User: The target is a YlxR family protein from a Clostridiaceae bacterium.

Target sequence: MCVACKTRKDKSELLRVVLMPDGRTEIDPSGKMPGRGAYVCKDDKCIAQALKANQLQRGLKTQVDADTMDRLKSIEITEEQR

Starting antibody Fv: VH: EVQLEQSGAELMKPGASVKISCKATGYTLRLKFFEWIKQRPGHSLEWIGEIITNVGLEYYNEKVKGKVTFTADASSNTAYMQLSSLTSEDSAVYYCARYILSAHYWGQGTTLTVSS VL: DIELTQSPATLSVTPGDSVSLSCRASQSVGRNLHWYQQKSHESPRLLIKYATKRVSGIPSRFSGSGSGTDFTLSINSVETEDFGVYFCQQSSGTTHTFGGGTKLDIK

The two are predicted to dock like this:
Amino acid sequence: MCVACKTRKDKSELLRVVLMPDGRTEIDPSGKMPGRGAYVCKDDKCIAQALKANQLQRGLKTQVDADTMDRLKSIEITEEQR
Amino acid sequence: EVQLEQSGAELMKPGASVKISCKATGYTLRLKFFEWIKQRPGHSLEWIGEIITNVGLEYYNEKVKGKVTFTADASSNTAYMQLSSLTSEDSAVYYCARYILSAHYWGQGTTLTVSS
Amino acid sequence: DIELTQSPATLSVTPGDSVSLSCRASQSVGRNLHWYQQKSHESPRLLIKYATKRVSGIPSRFSGSGSGTDFTLSINSVETEDFGVYFCQQSSGTTHTFGGGTKLDIK
């Protein structure tokens, strides 16, 4: 479920951010990295809302690393039909 | 290199409206965040709000509700801030700023003078 | 709104002194606290992002610490080019705010 729009979607439509067992946060394109995940649509509006409202931090129950936040602002998203 | 170019100084009468522009060049990010900040002479920086131009999301400081409206032209990578019903309290330098990987870039500022 | 209180308002020092500037938030902002420098007649410049991360190109004499509500900007061995006004800014939630600033003056 996307943390921004609260809509359930296929894993291919979601971007996963993971809290790793070692305490780091990462963008997880595979969906298979170990740890707690929070999900946001591969959509500019949802990503912008999640970044602005700290919705990923709430979903992961921790702060997201600054480098991860910066990479989310620059990530390239394949355009998909909605 | 990212640059933010703001429109020139404005001299306005009370009650008028003004529109300040901020054009970004050297585009490097998909999400286009533009922040607006006010600074009256001798005062601190005041956050006005922000627009994310490619998705049309707008966030305003509650204190400027009804005074400020953000718009954008996504094709020209330009954000606009309109101030309405101008008073002398609106005389200030207005900055746009943009968060870009590892940096936070500021425009040169637009001086607005409101006088009778 | 989250209020940021900076202290002292003015700090007068001699080049070579080390100083600490305080920023206190009215509620927790986590590490969403950033430090800016503004010199006379210039736009502000970002020094420290996310409480502790120095921006590329900022001298190592600048450092940030803190989380939650209490934050510090430290300048080790102040240089003449460091004089100016320093602002903290929080980016927690949808509304951002700036502190009132600390002016760093030459003694």
């Amino acid at each position: 479920m996307c943390v921004a729009c609260k809509t359930r979607k296929d894993k291919s439509e979601l971007l996963r951010v993971v809290l790793m067992p070692d305490g780091r946060t990462e963008i997880d394109p595979s969906g298979k990295m170990p740890g707690r995940g929070a999900y946001v649509c591969k959509d500019d509006k949802c990503i912008a809302q999640a970044l602005k409202a700290n919705q990923l931090q709430r979903g992961l129950k921790t702060q997201v690393d600054a480098d991860t936040m910066d990479r989310l602002k620059s990530i390239e998203i394949t355009e998909e039909q909605r | 290199e990212v640059q933010l170019e703001q429109s020139g100084a404005e001299l306005m009468k009370p009650g008028a409206s003004v529109k300040i522009s901020c054009k970004a060049t050297g585009y490097t990010l998909r999400l286009k965040f533009f922040e607006w900040i006010k600074q009256r002479p001798g005062h601190s920086l005041e956050w006005i709000g922000e627009i994310i131009t490619n998705v049309g999301l707008e966030y305003y400081n509650e204190k400027v509700k009804g005074k400020v409206t953000f718009t954008a032209d996504a094709s020209s990578n330009t954000a606009y801030m309109q101030l309405s019903s101008l008073t002398s309290e609106d005389s200030a330098v207005y900055y746009c700023a943009r968060y870009i990987l590892s940096a936070h870039y500021w425009g040169q500022g637009t001086t607005l003078t409101v006088s009778s | 709104d989250i209020e940021l209180t900076q202290s002292p308002a003015t700090l007068s020092v001699t080049p070579g002194d080390s100083v600490s500037l305080s920023c206190r938030a009215s509620q927790s902002v986590g590490r969403n606290l950033h430090w800016y420098q503004q010199k006379s007649h210039e736009s502000p410049r970002l020094l420290i992002k996310y409480a502790t991360k120095r921006v590329s190109g900022i001298p190592s004499r600048f450092s940030g610490s803190g989380s939650g509500t209490d934050f510090t900007l430290s300048i080790n061995s102040v240089e003449t080019e460091d004089f100016g006004v320093y602002f903290c800014q929080q980016s927690s939630g949808t509304t951002h705010t700036f502190g009132g600033g600390t002016k760093l003056d030459i003694k």

Reply: All structures and binding effects here are computational predictions rather than laboratory measurements.

User: Number each chain sequentially, with H: and L: for the antibody's heavy and light chains and no prefix for the target. Suppose H:Leu31Arg and L:Gly30Leu are introduced. What happens to binding?

Reply: It is predicted to improve, so this variant becomes the reference, the best design so far. H:Leu31 in CDR-H1 only packs against Asp44, Ile47 and Lys73. Arginine keeps the Asp44 and Ile47 packing, forms a salt bridge with Asp44 and hydrogen-bonds to the backbone of Leu72, Lys73 and Ile75. In CDR-L1, leucine reaches Gln57, where glycine only grazed Gln63. Arginine's long reach and hydrogen-bond donors seem well suited here, though either mutation could contribute.

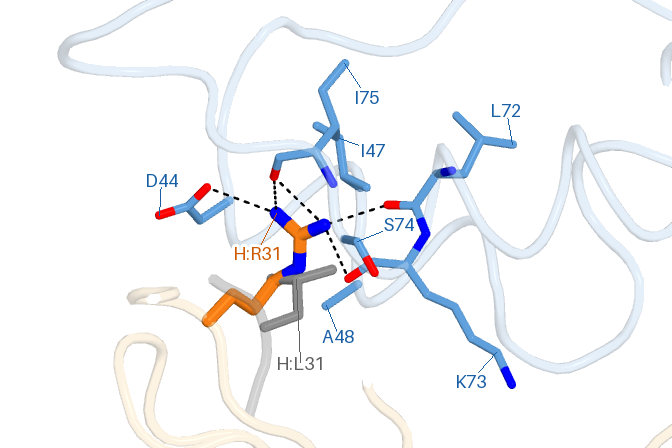
H:Leu31Arg near Asp44, Ile47 and Leu72 to Ile75, with the old side chain gray, the new one orange and target residues blue. The close-ups each come from a single predicted structure, whose polar contacts are dashed; the discussion ignores those that don't recur across predictions.

User: Would H:Glu50Gln with H:Leu57Tyr make binding worse or better?

Reply: Far worse, by prediction. In CDR-H2, H:Glu50 forms a salt bridge with Lys52, and H:Leu57 lies against the helix carrying Lys45 and Gln49. The variant cannot be placed reliably on the target, so its contacts are unknown. Removing the charge opposite Lys52 is a plausible cause, as is crowding by tyrosine.

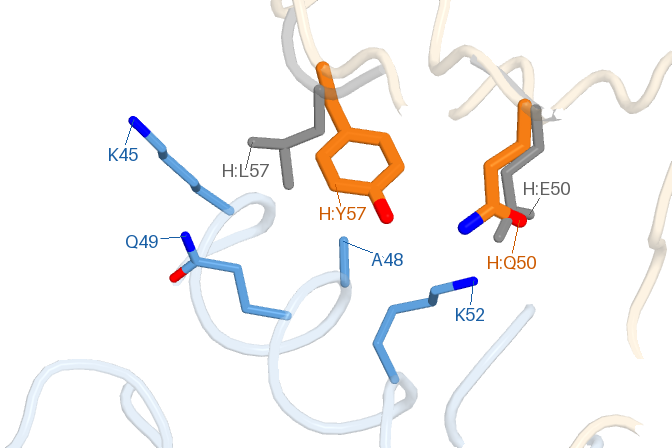
H:Glu50Gln and H:Leu57Tyr laid onto the earlier pose, beside Lys45, Ala48, Gln49 and Lys52.

User: Where does H:Tyr59Met with H:Leu101Asn stand relative to the reference?

Reply: Far behind in predicted binding. In the reference, H:Tyr59 of CDR-H2 rests against Lys52, while H:Leu101 of CDR-H3 touches Ser74 and hydrogen-bonds to it through its own backbone. No dependable arrangement emerges for the variant, so the loss cannot be traced to either site.

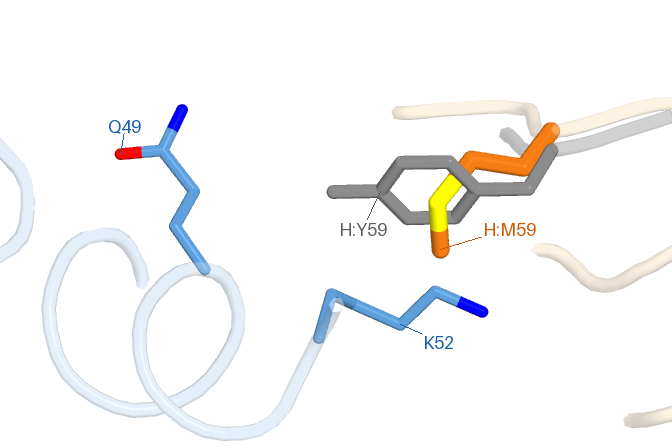
H:Tyr59Met laid onto the earlier pose, near Gln49 and Lys52.

User: Is L:Arg31Ser with L:Ser92Trp favourable or unfavourable?

Reply: Strongly favourable in the prediction, making this the new reference. L:Ser92 in CDR-L3 offers just a hydrogen bond to Asn54. Tryptophan bonds to Asn54 through its backbone and spreads across Asn54, Gln57 and Arg58, whose long side chains can lie against a flat ring. L:Ser31 keeps arginine's packing and backbone hydrogen bond with Gln63. Nearby, L:Asn32 switches its bond from Asn54 to Gln57, and the L:Ser91 backbone picks up Asn54. The added aromatic surface is a likely contributor, but is not tested alone.

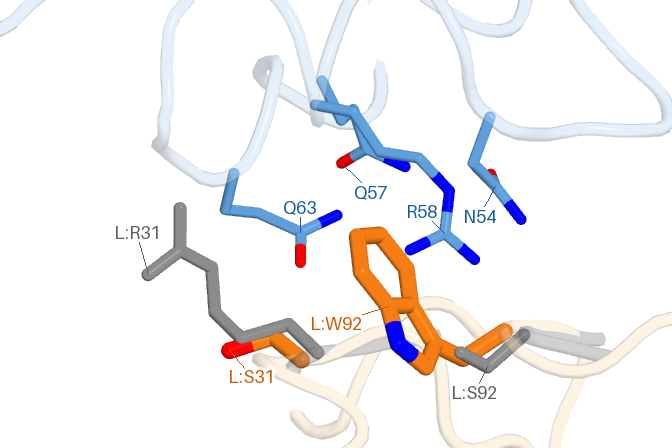
L:Ser92Trp and L:Arg31Ser with Asn54, Gln57, Arg58 and Gln63.

User: Is it true that H:Phe33Tyr with L:Thr94Met leaves binding unaffected?

Reply: No, predicted binding rises, and both mutations join the reference. L:Met94 in CDR-L3 keeps threonine's backbone hydrogen bond to Lys52 and adds packing against Lys52 and Ala53, plausibly because a flexible nonpolar chain fits along their carbon atoms. H:Tyr33 in CDR-H1, like phenylalanine, only skims Ala48 and Leu51, and now brushes Lys73 too. The gain comes despite L:Tyr50 losing a hydrogen bond to Lys73.

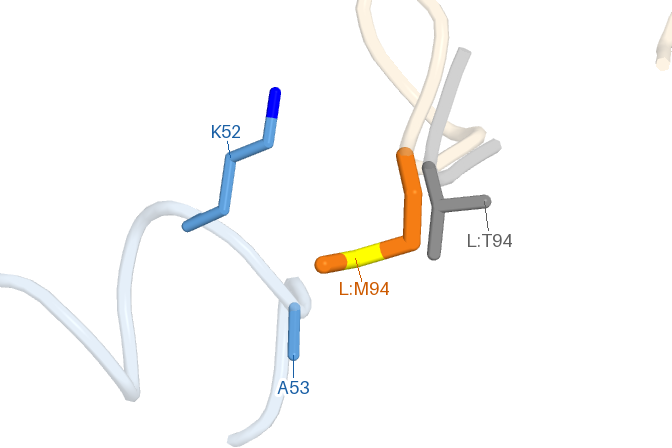
L:Thr94Met beside Lys52 and Ala53.

User: Does the variant with H:Leu57Pro and L:Leu30Arg bind less well than the reference?

Reply: Yes, it is expected to bind much less well. H:Leu57 covers Lys45, Ala48 and Gln49, whereas proline makes no lasting contact and may distort the loop. L:Leu30, which by now sits against Gln63, gives way to an arginine that hardly reaches it. H:Arg30 also loses its bonds to Asp44 and Ile77, suggesting a disturbance beyond the mutated sites.

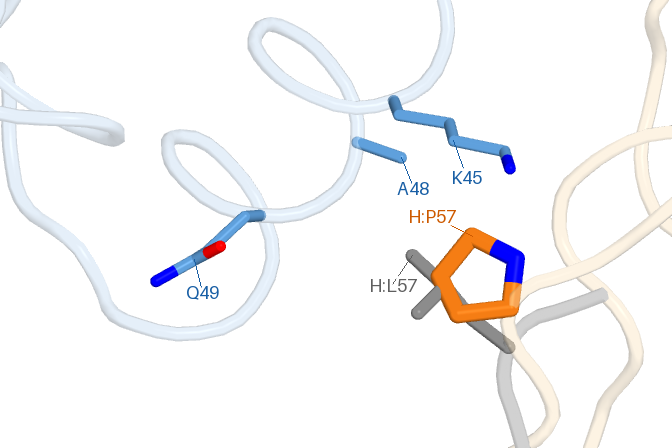
H:Leu57Pro near Lys45, Ala48 and Gln49.

User: What happens if H:Tyr33Ser and L:Ser31Tyr are introduced?

Reply: Binding would probably weaken. Serine loses the light contacts H:Tyr33 has with Ala48, Leu51 and Lys73, and H:Glu50 stops packing against Lys52. L:Tyr31 makes the same Gln63 contacts as serine. The ring at H:33 may therefore support its neighbours more than it grips the target, although the pair leaves this uncertain.

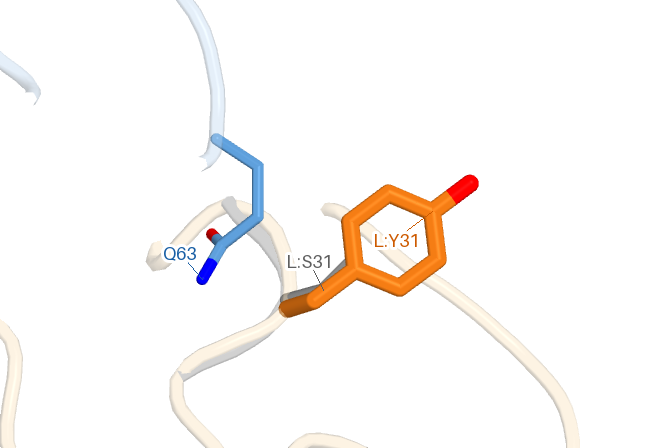
L:Ser31Tyr beside Gln63.

User: Would H:Tyr59Phe with L:Ser91Ala be better or worse?

Reply: Worse, as modelled. Each mutation removes a hydroxyl yet preserves the direct contact: H:Phe59 still lies against Lys52, and the L:Ala91 backbone still bonds to Asn54. Elsewhere, H:Arg31 leaves Ile47 and L:Asn32 loses its bond to Gln57, while L:Trp92 gains one to Arg58. These shifts offer no clear explanation for the decline.

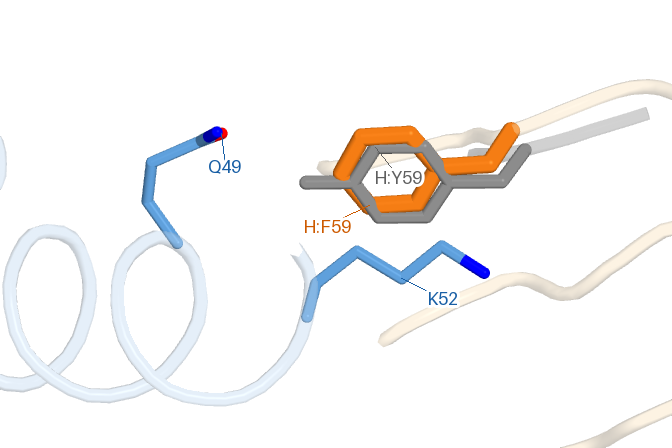
H:Tyr59Phe near Gln49 and Lys52.

User: Where does H:Tyr59Ala with H:Tyr99Phe stand?

Reply: The prediction puts it far behind the reference. H:Tyr99 in CDR-H3 hydrogen-bonds to Asp70 and packs against Asp70 and Lys73. Phenylalanine lacks the hydroxyl and holds no stable contact, suggesting that this bond helps seat the ring. H:Ala59 still touches Lys52, but L:His96 loses its hydrogen bond to that lysine, so both sites may matter.

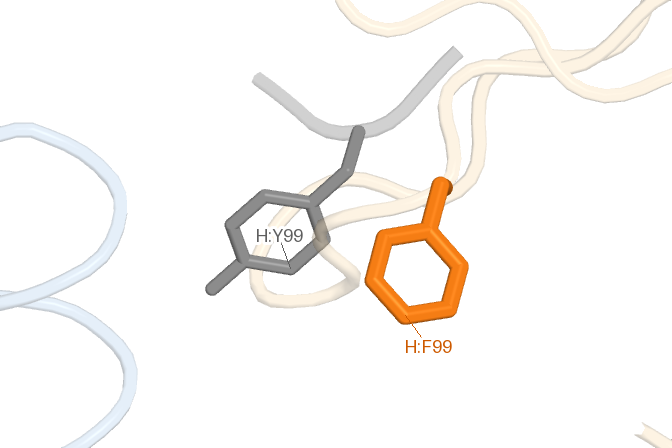
H:Tyr99Phe, with the old binder laid onto the new pose and no target residue close enough to draw.

User: How would you rate H:Tyr33Arg with L:Leu30Phe, favourable or unfavourable?

Reply: Very unfavourable for predicted binding. The variant has no trustworthy bound structure to inspect. Arginine would bring positive charge to where H:Tyr33 skims Ala48, Leu51 and Lys73, and phenylalanine would put a rigid ring where L:Leu30 meets Gln63. Either could be a poor fit.

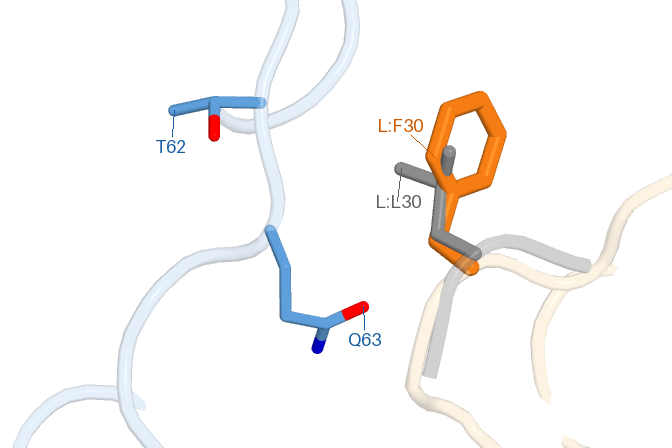
L:Leu30Phe laid onto the earlier pose, near Thr62 and Gln63.

User: Would H:Tyr59Asn with H:Tyr99Phe leave binding unchanged?

Reply: No, computed binding drops sharply. H:Phe99 again gives up tyrosine's hold on Asp70 and Lys73, and the smaller H:Asn59 scarcely meets Lys52. H:Ile100 picks up packing against Lys73, evidently too little to compensate. Because H:59 changes in both rounds with H:Phe99, the cost of the missing hydroxyl remains unseparated.

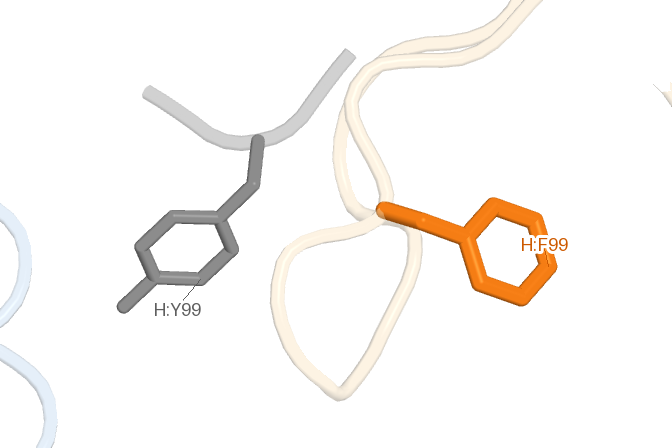
H:Tyr99Phe, showing the old binder on the new pose, with no target residue near enough to appear.

User: Does H:Glu50Lys with H:Tyr99Leu bind less well than the reference?

Reply: Yes, far less well in the prediction, which finds no convincing placement. Lysine would replace the salt bridge to Lys52 with a like charge, and leucine cannot make tyrosine's hydrogen bond to Asp70. Together with the earlier glutamine variant, this is consistent with Lys52 preferring an acidic partner.

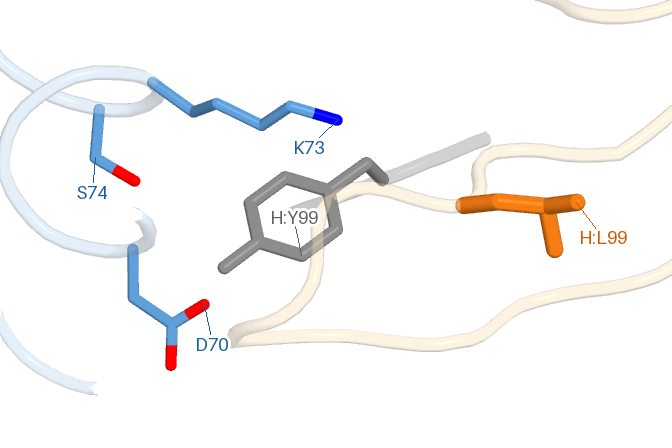
H:Tyr99Leu laid onto the earlier pose, near Asp70, Lys73 and Ser74.

User: Suppose H:Val55Ala and L:Trp92Asp go in. What then?

Reply: Binding would likely weaken a great deal. H:Val55 in CDR-H2 nestles against Asp44 and Lys45, which alanine only grazes. L:Asp92 keeps the backbone bond to Asn54 and also bonds to it through its side chain, but loses tryptophan's packing across Asn54, Gln57 and Arg58. No salt bridge to Arg58 appears. Surface coverage seems to count for more here than extra polarity.

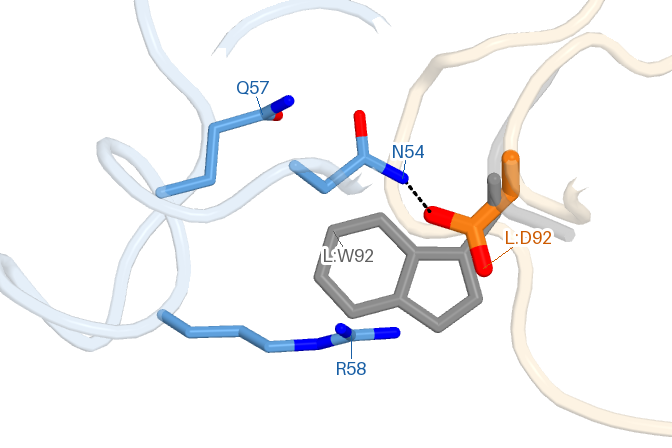
L:Trp92Asp with Asn54, Gln57 and Arg58.

User: Would H:Val55Asp with L:Met94Trp make binding worse or better?

Reply: It is predicted to be worse. H:Asp55 keeps valine's contact with Lys45 but sits close to Asp44, where like charges probably repel. Nearby, H:Arg31 loses Ile47 and its bonds to the Leu72 and Lys73 backbone, though it gains one to the Asp44 backbone. L:Trp94 retains methionine's Lys52 contacts but misses Ala53, so greater bulk brings no wider coverage.

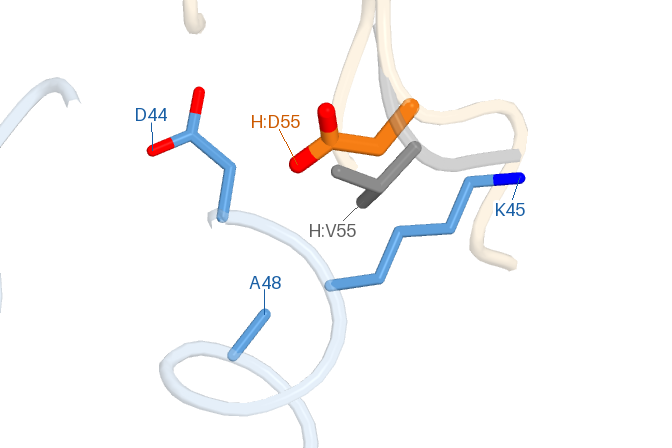
H:Val55Asp near Asp44, Lys45 and Ala48.

User: How does H:Leu101Gly with H:Ser102Asn compare with the reference?

Reply: About level in predicted binding, so the reference stays. By now H:Leu101 only brushes Ser74, and glycine brushes Asp70 instead. H:Ser102 packs against and hydrogen-bonds to Asp70, while asparagine makes only faint contact. This stretch of CDR-H3 appears fairly tolerant, perhaps because H:Tyr99 and L:Lys49 also engage Asp70.

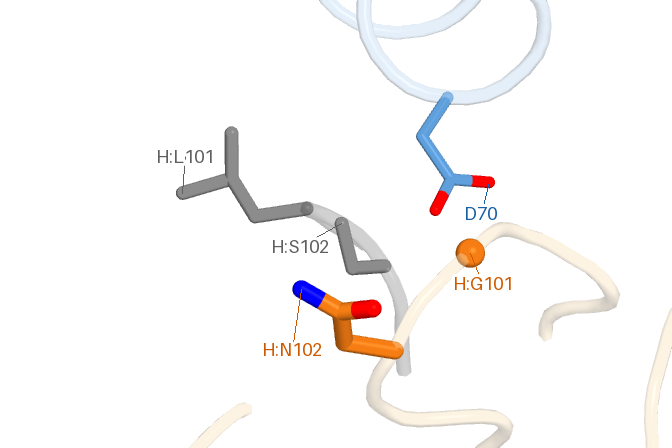
H:Leu101Gly and H:Ser102Asn near Asp70, with the old binder laid onto the new pose.

User: Is the pair L:Ser31Thr and L:Tyr50Met favourable or unfavourable?

Reply: Strongly unfavourable, as computed. Threonine loses the backbone hydrogen bond L:Ser31 makes to Gln63 and hardly touches it. In CDR-L2, methionine trades L:Tyr50's packing on Ala66 and Met69 for Gln63 and Ala66. The bonds from L:Asn32 to Gln57 and L:Ser91 to Asn54 also vanish. Arginine and tyrosine at L:31 both keep the Gln63 bond, so size alone is an unlikely cause. Threonine's branching or the missing L:50 ring may shift the light chain.

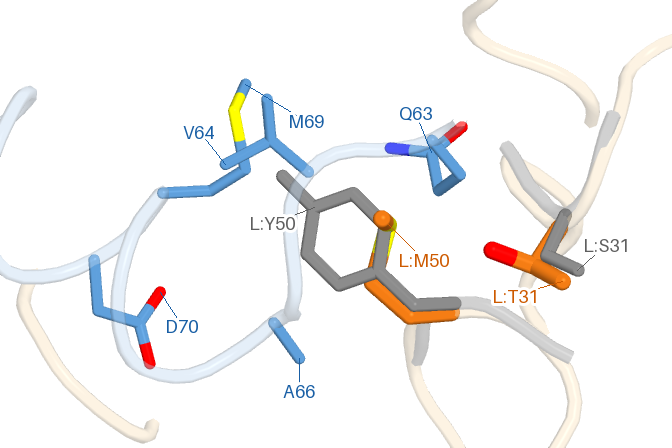
L:Tyr50Met and L:Ser31Thr with Gln63, Ala66, Met69 and Asp70.

User: Is binding unaffected by H:Tyr59His with H:Tyr99Ile?

Reply: No, it is expected to fall steeply. Histidine preserves the packing against Lys52, but isoleucine loses tyrosine's contacts with Asp70 and Lys73. As with phenylalanine, a purely nonpolar side chain at H:99 seems unable to engage this charged patch, though H:His59 may share the cost.

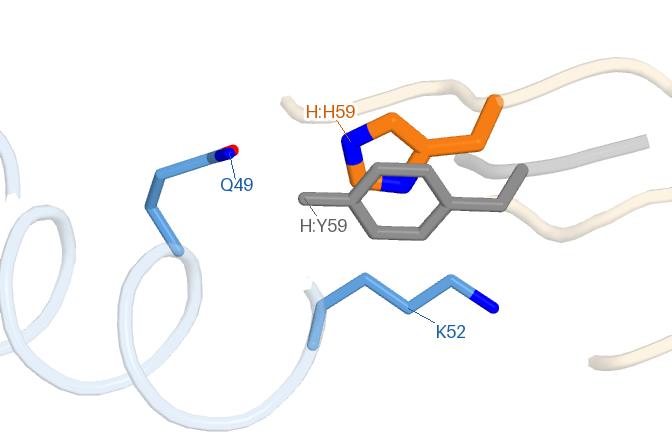
H:Tyr59His near Gln49 and Lys52.

User: Does H:Arg30Glu with L:Leu30Phe bind less well than the reference?

Reply: Yes, predicted binding is much weaker. H:Arg30 in CDR-H1 forms a salt bridge with Asp44, packs against Glu76 and makes backbone-involving hydrogen bonds with Glu76 and Ile77. Glutamate loses these and puts negative charge near Glu76, and the H:Arg31 salt bridge to Asp44 goes too. L:Phe30 only skims Gln63, where leucine packs. Charge reversal in this acidic region is a likely cause, though L:Phe30 also appears in an earlier large loss.

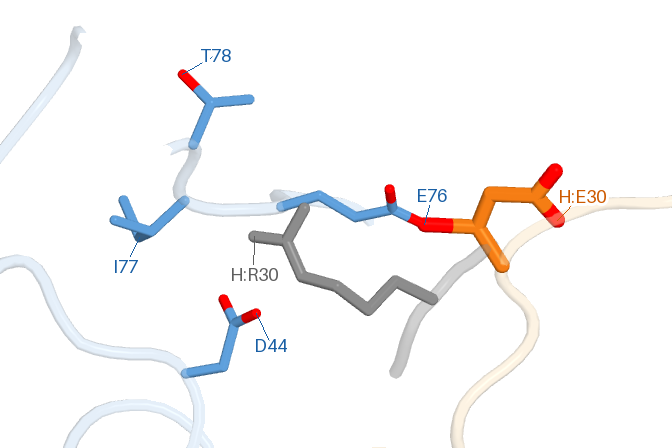
H:Arg30Glu near Asp44, Glu76 and Ile77.

User: Which design comes out best, and what does this target want from a binder?

Reply: The best is the reference from round five, predicted to bind far better than the start. It carries H:Leu31Arg, H:Phe33Tyr, L:Gly30Leu, L:Arg31Ser, L:Ser92Trp and L:Thr94Met.

Its sequence: VH: EVQLEQSGAELMKPGASVKISCKATGYTLRRKYFEWIKQRPGHSLEWIGEIITNVGLEYYNEKVKGKVTFTADASSNTAYMQLSSLTSEDSAVYYCARYILSAHYWGQGTTLTVSS VL: DIELTQSPATLSVTPGDSVSLSCRASQSVLSNLHWYQQKSHESPRLLIKYATKRVSGIPSRFSGSGSGTDFTLSINSVETEDFGVYFCQQSWGMTHTFGGGTKLDIK

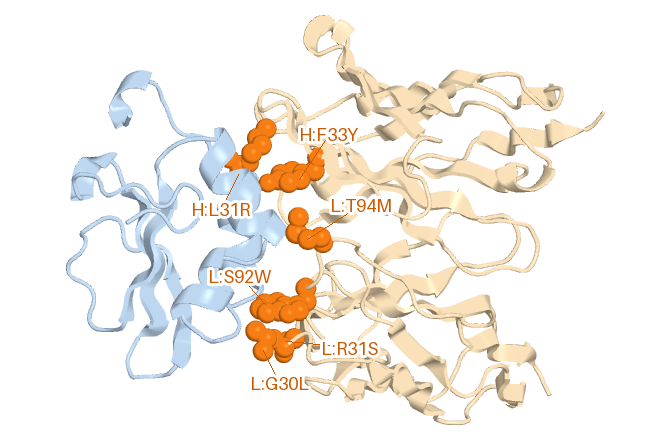
The whole final complex, with the target pale blue, the binder pale orange and side chains that differ from the start as orange spheres.

Since every round pairs mutations, individual preferences are inferences. The predictions favor arginines at H:30 and H:31, facing Asp44 and the backbone from Leu72 to Ile77. Around Lys52 they favor acidic H:Glu50, aromatic H:Tyr59 and flexible L:Met94, with L:His96 supplying a hydrogen bond. Asp70 suits the hydroxyl-bearing ring of H:Tyr99, backed by a salt bridge from L:Lys49.

Elsewhere they favor close packing: H:Val55 and H:Leu57 along the helix from Asp44 to Gln49, a ring at H:33, L:Trp92 across Asn54, Gln57 and Arg58, and L:Tyr50 on Ala66 and Met69. Gln63 pairs well with L:Leu30 and the backbone of L:Ser31, while H:101 and H:102 appear more forgiving.

They disfavor acidic residues near Asp44 or Glu76, losing the negative charge opposite Lys52, purely nonpolar residues at H:99, proline at H:57, and shrinking the side chains at H:33, H:55 or L:92.